The target is an archaeal RNA-binding protein.

Target sequence: MKREQLSKKNLKELTLWLESSSLVCTFSKKDKVERLDNKVLAVNGNIDYVIFGDKIYPSLKLVLKEGVDKFKKISVDAGAIRFVTKGADVMRPGVTKIDDGISKGDFIIIVDDRFLKPLACGISGYDSAGMRALDKGKVLKNIHFVGDDVWEGKY

Starting minibinder sequence: QDEDEEEEAFEAIEAMMEEAEENGEFDKEELKEAYRYIKKKYGEEAADEMALLLVVFFLLLEFEEEQQ

Predicted starting complex, target first:
Amino acid sequence: MKREQLSKKNLKELTLWLESSSLVCTFSKKDKVERLDNKVLAVNGNIDYVIFGDKIYPSLKLVLKEGVDKFKKISVDAGAIRFVTKGADVMRPGVTKIDDGISKGDFIIIVDDRFLKPLACGISGYDSAGMRALDKGKVLKNIHFVGDDVWEGKY
Amino acid sequence: QDEDEEEEAFEAIEAMMEEAEENGEFDKEELKEAYRYIKKKYGEEAADEMALLLVVFFLLLEFEEEQQ
């Protein structure tokens, strides 16, 4: 119930999703891939992915191993830190920089705007131009942040 | 609004981060001292924001140490 090894069919479907989304895939047929509490995937015991809806996205620890520079990012001001690091969604007024080339539904890293340290990650609700055009409102769904249960491996 | 105070708070955090990176360590007492310093110098709201960033930074540093 808490721990379920994925079938070969499920692994193939997830591999195709990751490829189509240009996200790193850390598993193959030889790896032990487990779904834990319907919240994360562990690849050979490492929590490499967060489950959100019927999709998977890299954990922040996987992002760090791959290199944060390889991912699309938005920057947030100091006032947003306390909300983002508690799992709040990102609102437009807190956003100070938006990478080019973001599409709606993309996986995005949230960084602070001064030291560019990753705080969290999420799913964009807008493309780059649409996000820049907004004055207010939610722009990104926060799915995982540094120090949360995914980060701590509490599964 | 108080942009000069926030810039000084960021400079203090930057110095803390540089020291931690050089030493390869973090310390609960060092974090507590940093919070007290920022609060005394820059006020409680600035201290809370910077303390959260420092906590995030130390978690990131701890992960890097685990990868060595």

Structures and binding changes alike come from computer prediction, with nothing measured in the lab.

Q: In round 1, the template (the best design so far) is the starting binder. Is its F10Q variant going to bind the target worse?

A: No, about equally by prediction, so the template stays. In binder helix 1, F10 rests against target R114 and F115. Glutamine keeps only R114, and binder M17 loses target K117, suggesting that the lost contacts are dispensable.

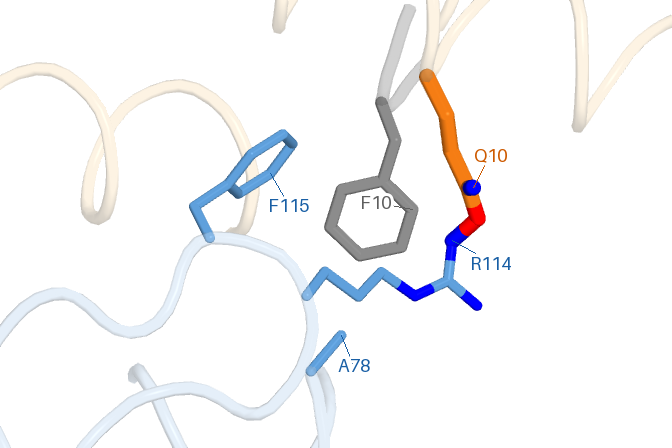
F10Q beside target A78, R114 and F115, with the old side chain gray, the new one orange and target residues blue. The close-ups each come from a single predicted structure, whose polar contacts are dashed; the description keeps to bonds found in a majority of the models.

Q: Should I prioritize M17Y/F57H when choosing which binders to make?

A: No, predicted binding falls. Binder M17, in helix 1, touches target F115 and K117, while binder F57, in helix 3, also meets K117. The variant has no reliable placement. More polar rings may suit this patch poorly, but neither mutation can be blamed alone.

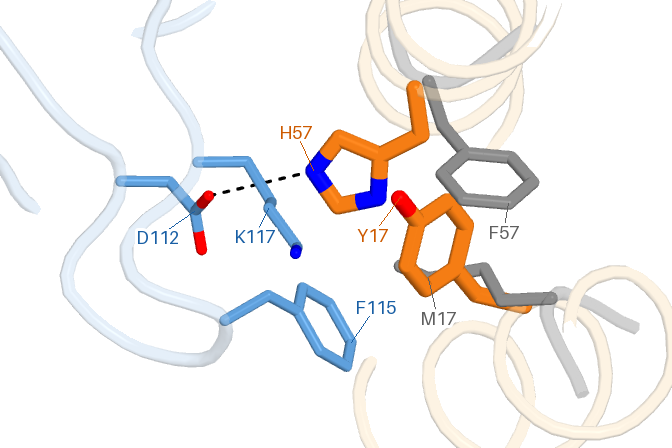
M17Y/F57H with target D112, F115 and K117.

Q: How does the E49Q variant bind compared with the template?

A: It is predicted to bind about as well, and is not adopted. In binder helix 3, E49 touches target A78 and forms a salt bridge with target R82. Neutral glutamine retains only the A78 contact, so the charge appears unnecessary.

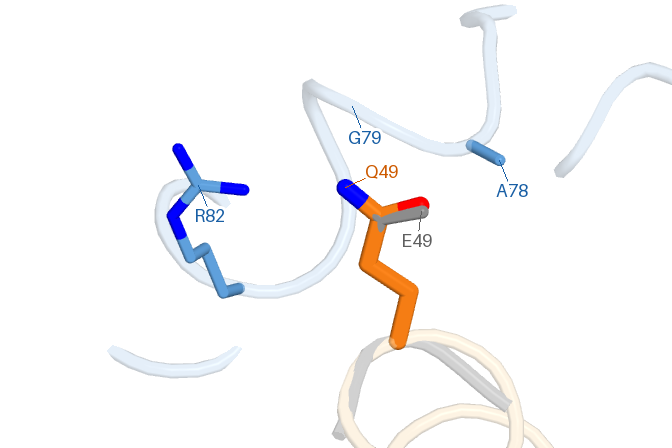
E49Q with target A78, G79 and R82.

Q: Any binding benefit from L53K?

A: None, it is a large predicted liability. L53, in binder helix 3, nestles against target I81, D112 and F115, and the lysine variant cannot be positioned with confidence. Burying a charge between hydrophobic groups probably costs more than nearby D112 can repay.

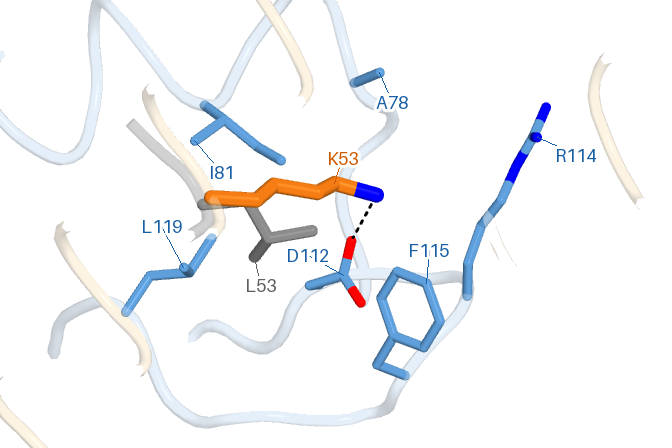
L53K among target residues including I81, D112 and F115.

Q: F10Y/L60P: keep or toss, binding-wise?

A: Toss; computed binding worsens sharply. Binder F10 lies against target R114 and F115, and binder L60 against target L64, K117, P118 and W151. No dependable complex emerges for the variant. Proline disrupting helix 3 is the likelier cause, though this round does not separate the mutations.

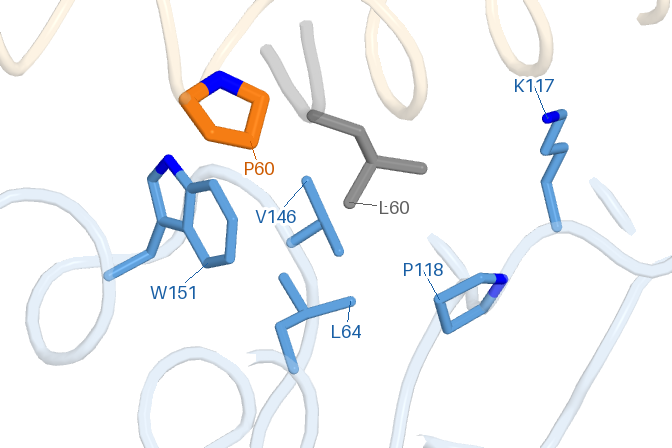
L60P laid onto the earlier design's pose, with target L64, K117, P118, V146 and W151.

Q: Is the E7L variant going to bind the target worse?

A: No, it is expected to bind about equally, and the template stands. E7, in binder helix 1, forms a salt bridge with target R114, whereas leucine makes no lasting target contact. That charge pair seems to contribute little.

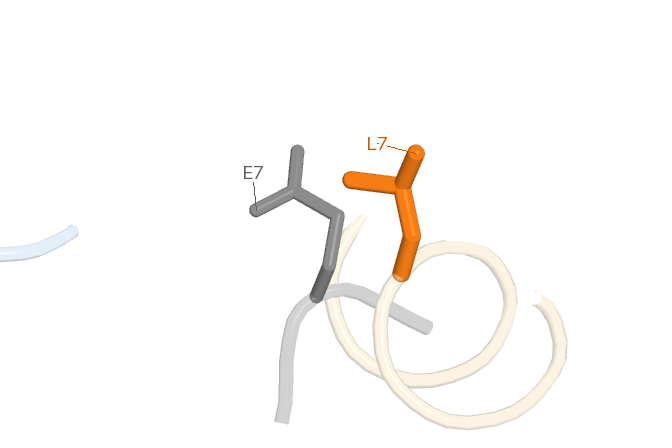
E7L with the old binder laid onto the new pose and no target residue near enough to draw.

Q: Should I prioritize L52A?

A: Yes, predicted binding rises, and this becomes the template. In binder helix 3, L52 touches only target R82. Alanine touches both I81 and R82, while binder V56 gains target T85. The smaller side chain may let the helix settle closer.

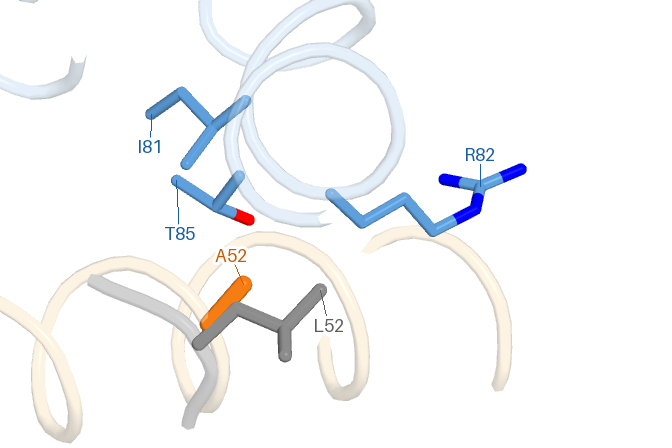
L52A with target I81, R82 and T85.

Q: How does V56W bind compared with the new template?

A: Far more weakly, by prediction. V56, in binder helix 3, fits among target T85, L119 and V146. With tryptophan, the bound arrangement is uncertain, plausibly because its double ring overfills a space suited to valine.

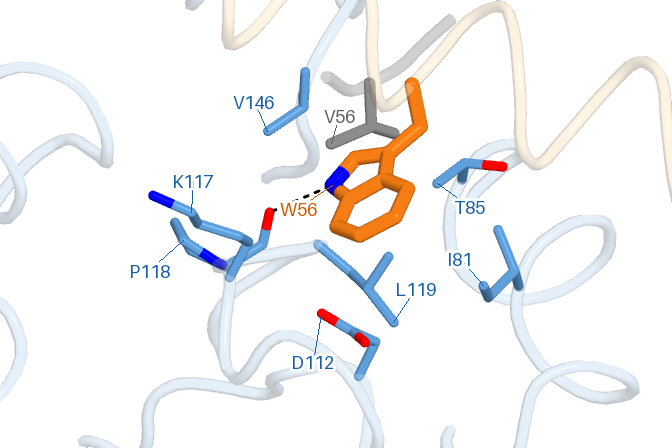
V56W among target residues including T85, L119 and V146.

Q: Any binding benefit from E49N?

A: Yes, a predicted benefit, and it joins L52A in the template. Binder E49 touches target A78 and G79 and pairs with the charge of R82. Asparagine contacts all three, hydrogen bonding to the backbone of A78 and R82 and to the R82 side chain. Since glutamine makes little difference in round 3, the shorter amide's geometry probably matters more than removing the charge.

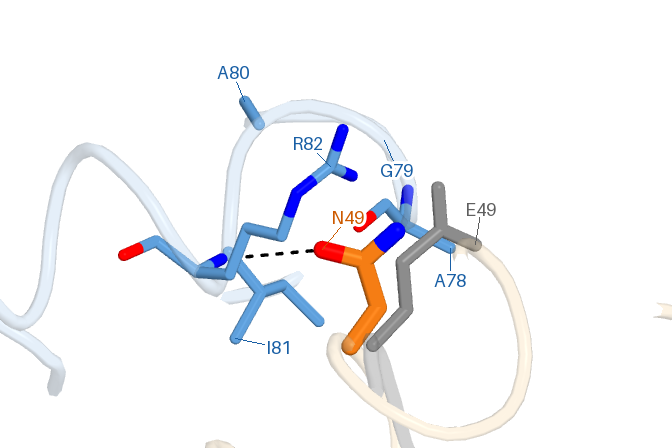
E49N with target A78, G79, A80, I81 and R82.

Q: V56W on the template that now carries N49: keep or toss?

A: Toss; modelled binding is much worse. Tryptophan retains valine's target partners T85, L119 and V146, adds I81, D112, K117 and P118, and hydrogen bonds to the P118 backbone. Binder E14 and E21 also gain salt bridges to target R114 and K117. However, binder N49 loses target A78 and G79, including the A78 hydrogen bond. The bulky ring may pry that part of the helix away despite the added contacts.

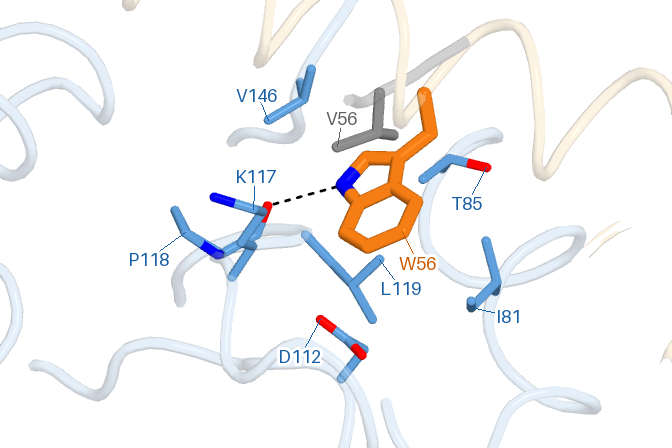
V56W with target I81, T85, D112, K117, P118, L119 and V146.

Q: Is the A52V variant going to bind the target worse?

A: Yes, far worse in the prediction. Binder A52 touches target R82, and valine adds I81 and T85. Meanwhile binder N49 loses its packing against target G79 and R82, and binder V56 loses target T85. The branched side chain seems to act as a wedge, consistent with alanine also beating leucine here.

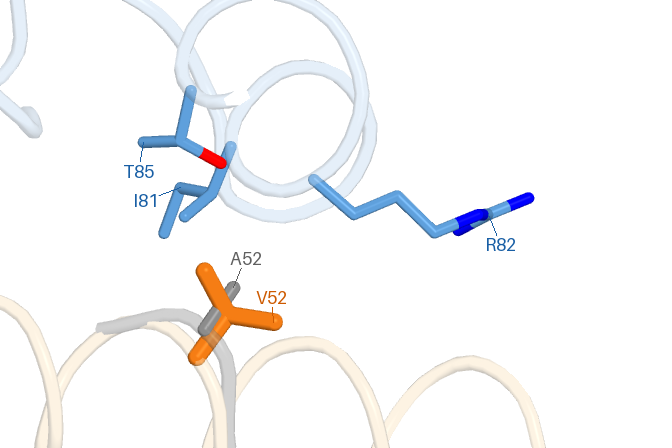
A52V with target I81, R82 and T85.

Q: Should L60F be a priority when choosing binders to make?

A: No, expected binding drops. Phenylalanine keeps binder L60's contacts with target L64, K117, P118 and W151 and adds V146, but binder V56 parts from target T85 and L119. The larger ring may unseat its neighbor one helical turn away.

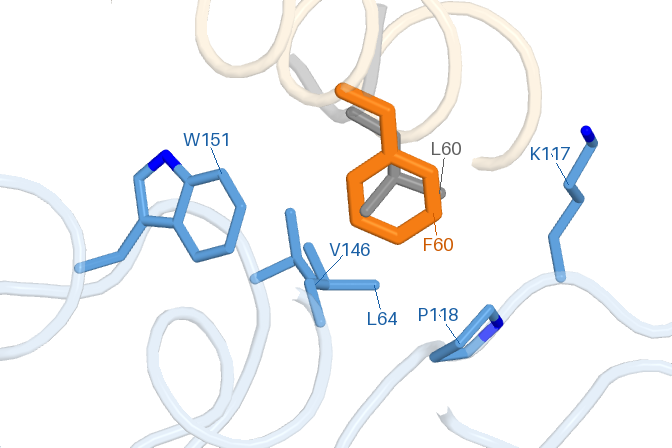
L60F with target L64, K117, P118, V146 and W151.

Q: How does M17W compare with the template in binding?

A: It is predicted to bind more weakly. Binder M17 leans on target F115, whereas tryptophan only grazes K117. Binder F10 and F57 gain target A78 and F115 respectively, but binder V56 loses target T85. Flexible methionine may fit better than a rigid ring, which would also agree with round 2.

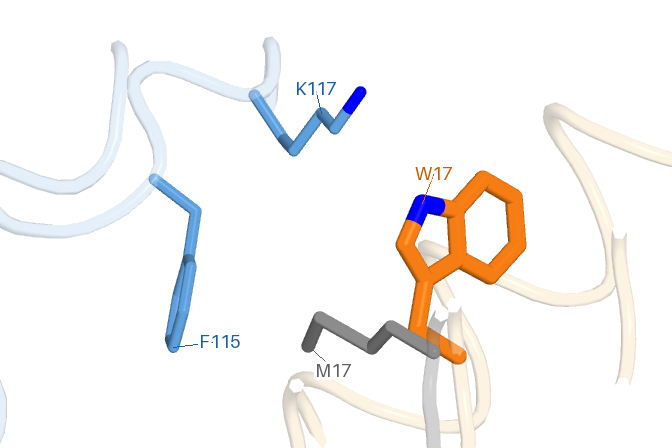
M17W with target F115 and K117.

Q: Any binding benefit from E7I/L60N?

A: None, the pair is a severe predicted liability. Binder I7 gives up the salt bridge to target R114. Binder N60 loses target K117 and merely brushes L64, P118 and W151. Binder E6 and F10 gain target A78, while binder V56 loses target T85. Given that E7L is tolerated, a polar amide in leucine's hydrophobic site is the main suspect, though it is not tested alone.

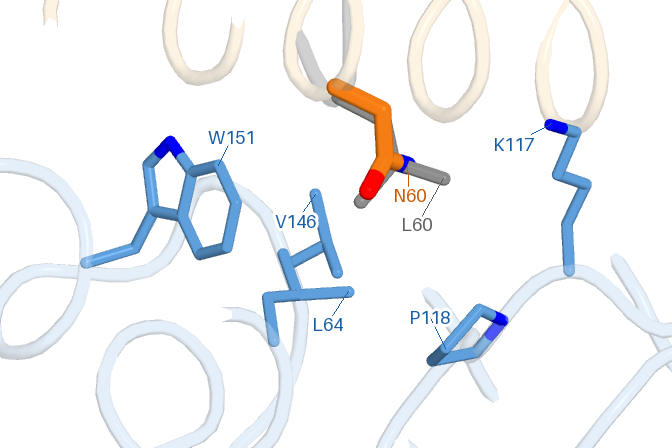
L60N with target L64, K117, P118, V146 and W151.

Q: E45Y: keep or toss, binding-wise?

A: Toss; computed binding worsens. E45, in binder helix 3, lies along target R82 and forms a salt bridge with it, while tyrosine hardly reaches it. Binder N49 also loses target G79 and its hydrogen bonds to the target backbone. New contacts from binder F10, E21 and A52 to target A78, K117 and I81, respectively, do not compensate. Glutamate may help hold this region in register.

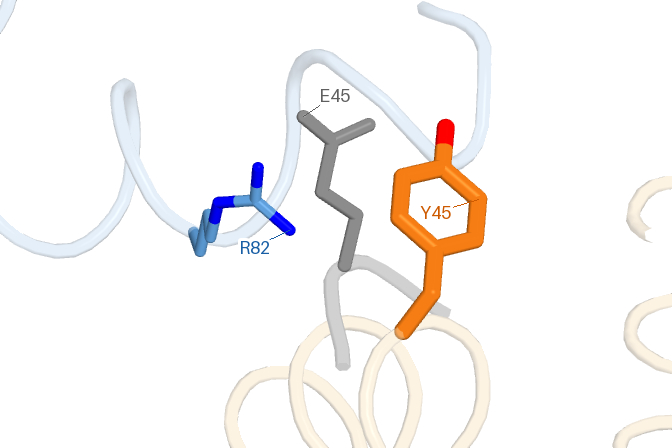
E45Y with target R82.

Q: Is the F10Y/A52L variant going to bind the target worse?

A: Yes, it is predicted to be worse. Binder Y10 adds target F115 to the existing R114 contact. Binder L52 touches target R82 as alanine does, but binder N49 loses target G79 and its hydrogen bonds to R82. Round 7 points toward the restored leucine, although tyrosine's share is unknown.

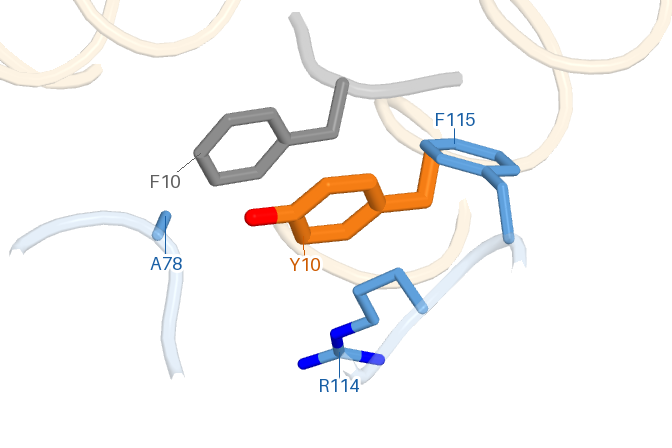
F10Y with target A78, R114 and F115.

Q: Should I prioritize L53Y/V56H?

A: No, predicted binding falls steeply. In the template, binder L53 meets target I81, D112, F115 and K117, and binder V56 meets target T85, L119 and V146. The variant yields no trustworthy arrangement. Both mutations put larger, more polar groups into apparently snug sites, and either could be responsible.

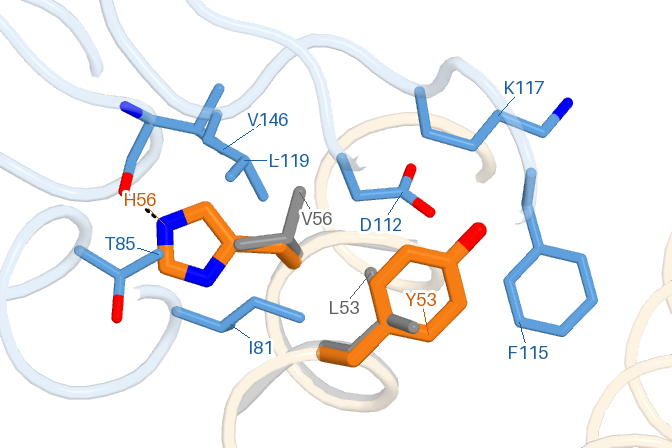
L53Y/V56H with target I81, T85, D112, F115, K117, L119 and V146.

Q: How does M16L/L60I bind compared with the template?

A: It is predicted to bind more tightly, and becomes the template. Position 16, in binder helix 1, has no persistent target contact before or after. Binder I60 keeps target L64 and P118 and trades K117 and W151 for V146, while binder N49 gains target I81. Isoleucine may offer a better shape at the same size, or L16 may help within the binder; the credit cannot be divided.

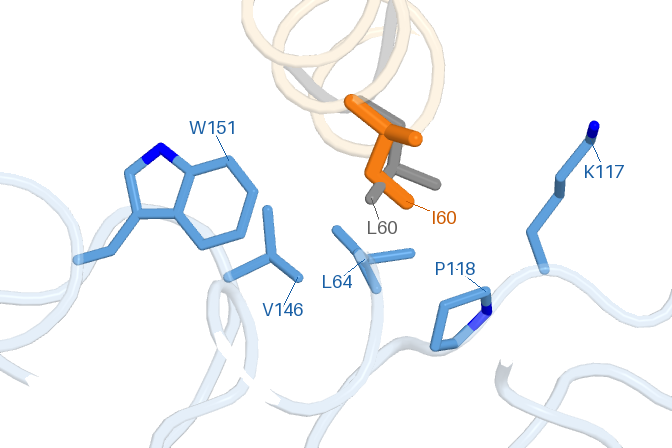
L60I with target L64, K117, P118, V146 and W151.

Q: Any binding benefit from F10Q on this template?

A: No real benefit or harm is predicted, so F10 stays. Binder F10 touches target A78, R114 and F115. Glutamine keeps the latter two and hydrogen bonds to R114, while binder E7 loses its salt bridge to that residue and binder N49 loses target I81. As in round 1, the aromatic ring appears optional.

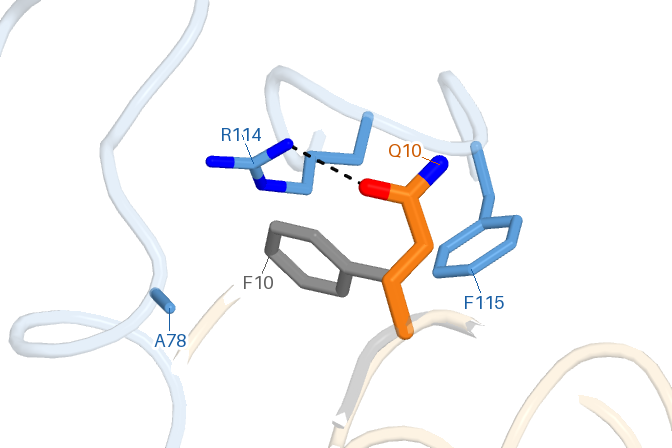
F10Q with target A78, R114 and F115.

The best design overall carries M16L/E49N/L52A/L60I. It is predicted to bind far better than the start, with a confidently modelled interface.

Final sequence: QDEDEEEEAFEAIEALMEEAEENGEFDKEELKEAYRYIKKKYGEEAADNMAALLVVFFLILEFEEEQQ

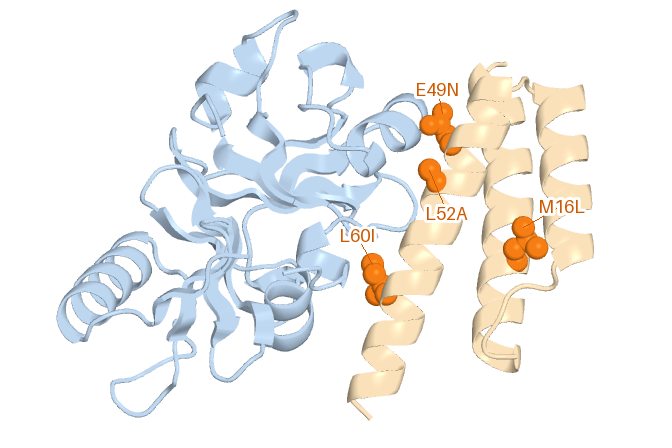
The whole final complex, with the target pale blue, the binder pale orange and the side chains of M16L/E49N/L52A/L60I as orange spheres.

The predictions favor an interface carried by closely fitting hydrophobic side chains on binder helix 3. That means leucine at 53 against target I81 and F115, valine at 56 against target T85, L119 and V146, and isoleucine (tested only alongside L16) or leucine at 60 against target L64 and P118. Binder L59 and F63 extend this face over target W151, though neither is varied.

Around target A78 to R82, the predictions favor a small alanine at binder position 52, a hydrogen-bonding asparagine at 49, and a glutamate at 45 to pair with target R82. Binder helix 1 is more forgiving, tolerating leucine at 7 and glutamine at 10, although 17 does better with methionine than with tryptophan.

The changes to avoid, by prediction, are extra bulk at binder positions 52, 56 and 60, a positive charge at 53, and probably proline or a polar side chain at 60. Added contacts appear to be a poor trade when they displace binder N49 or V56.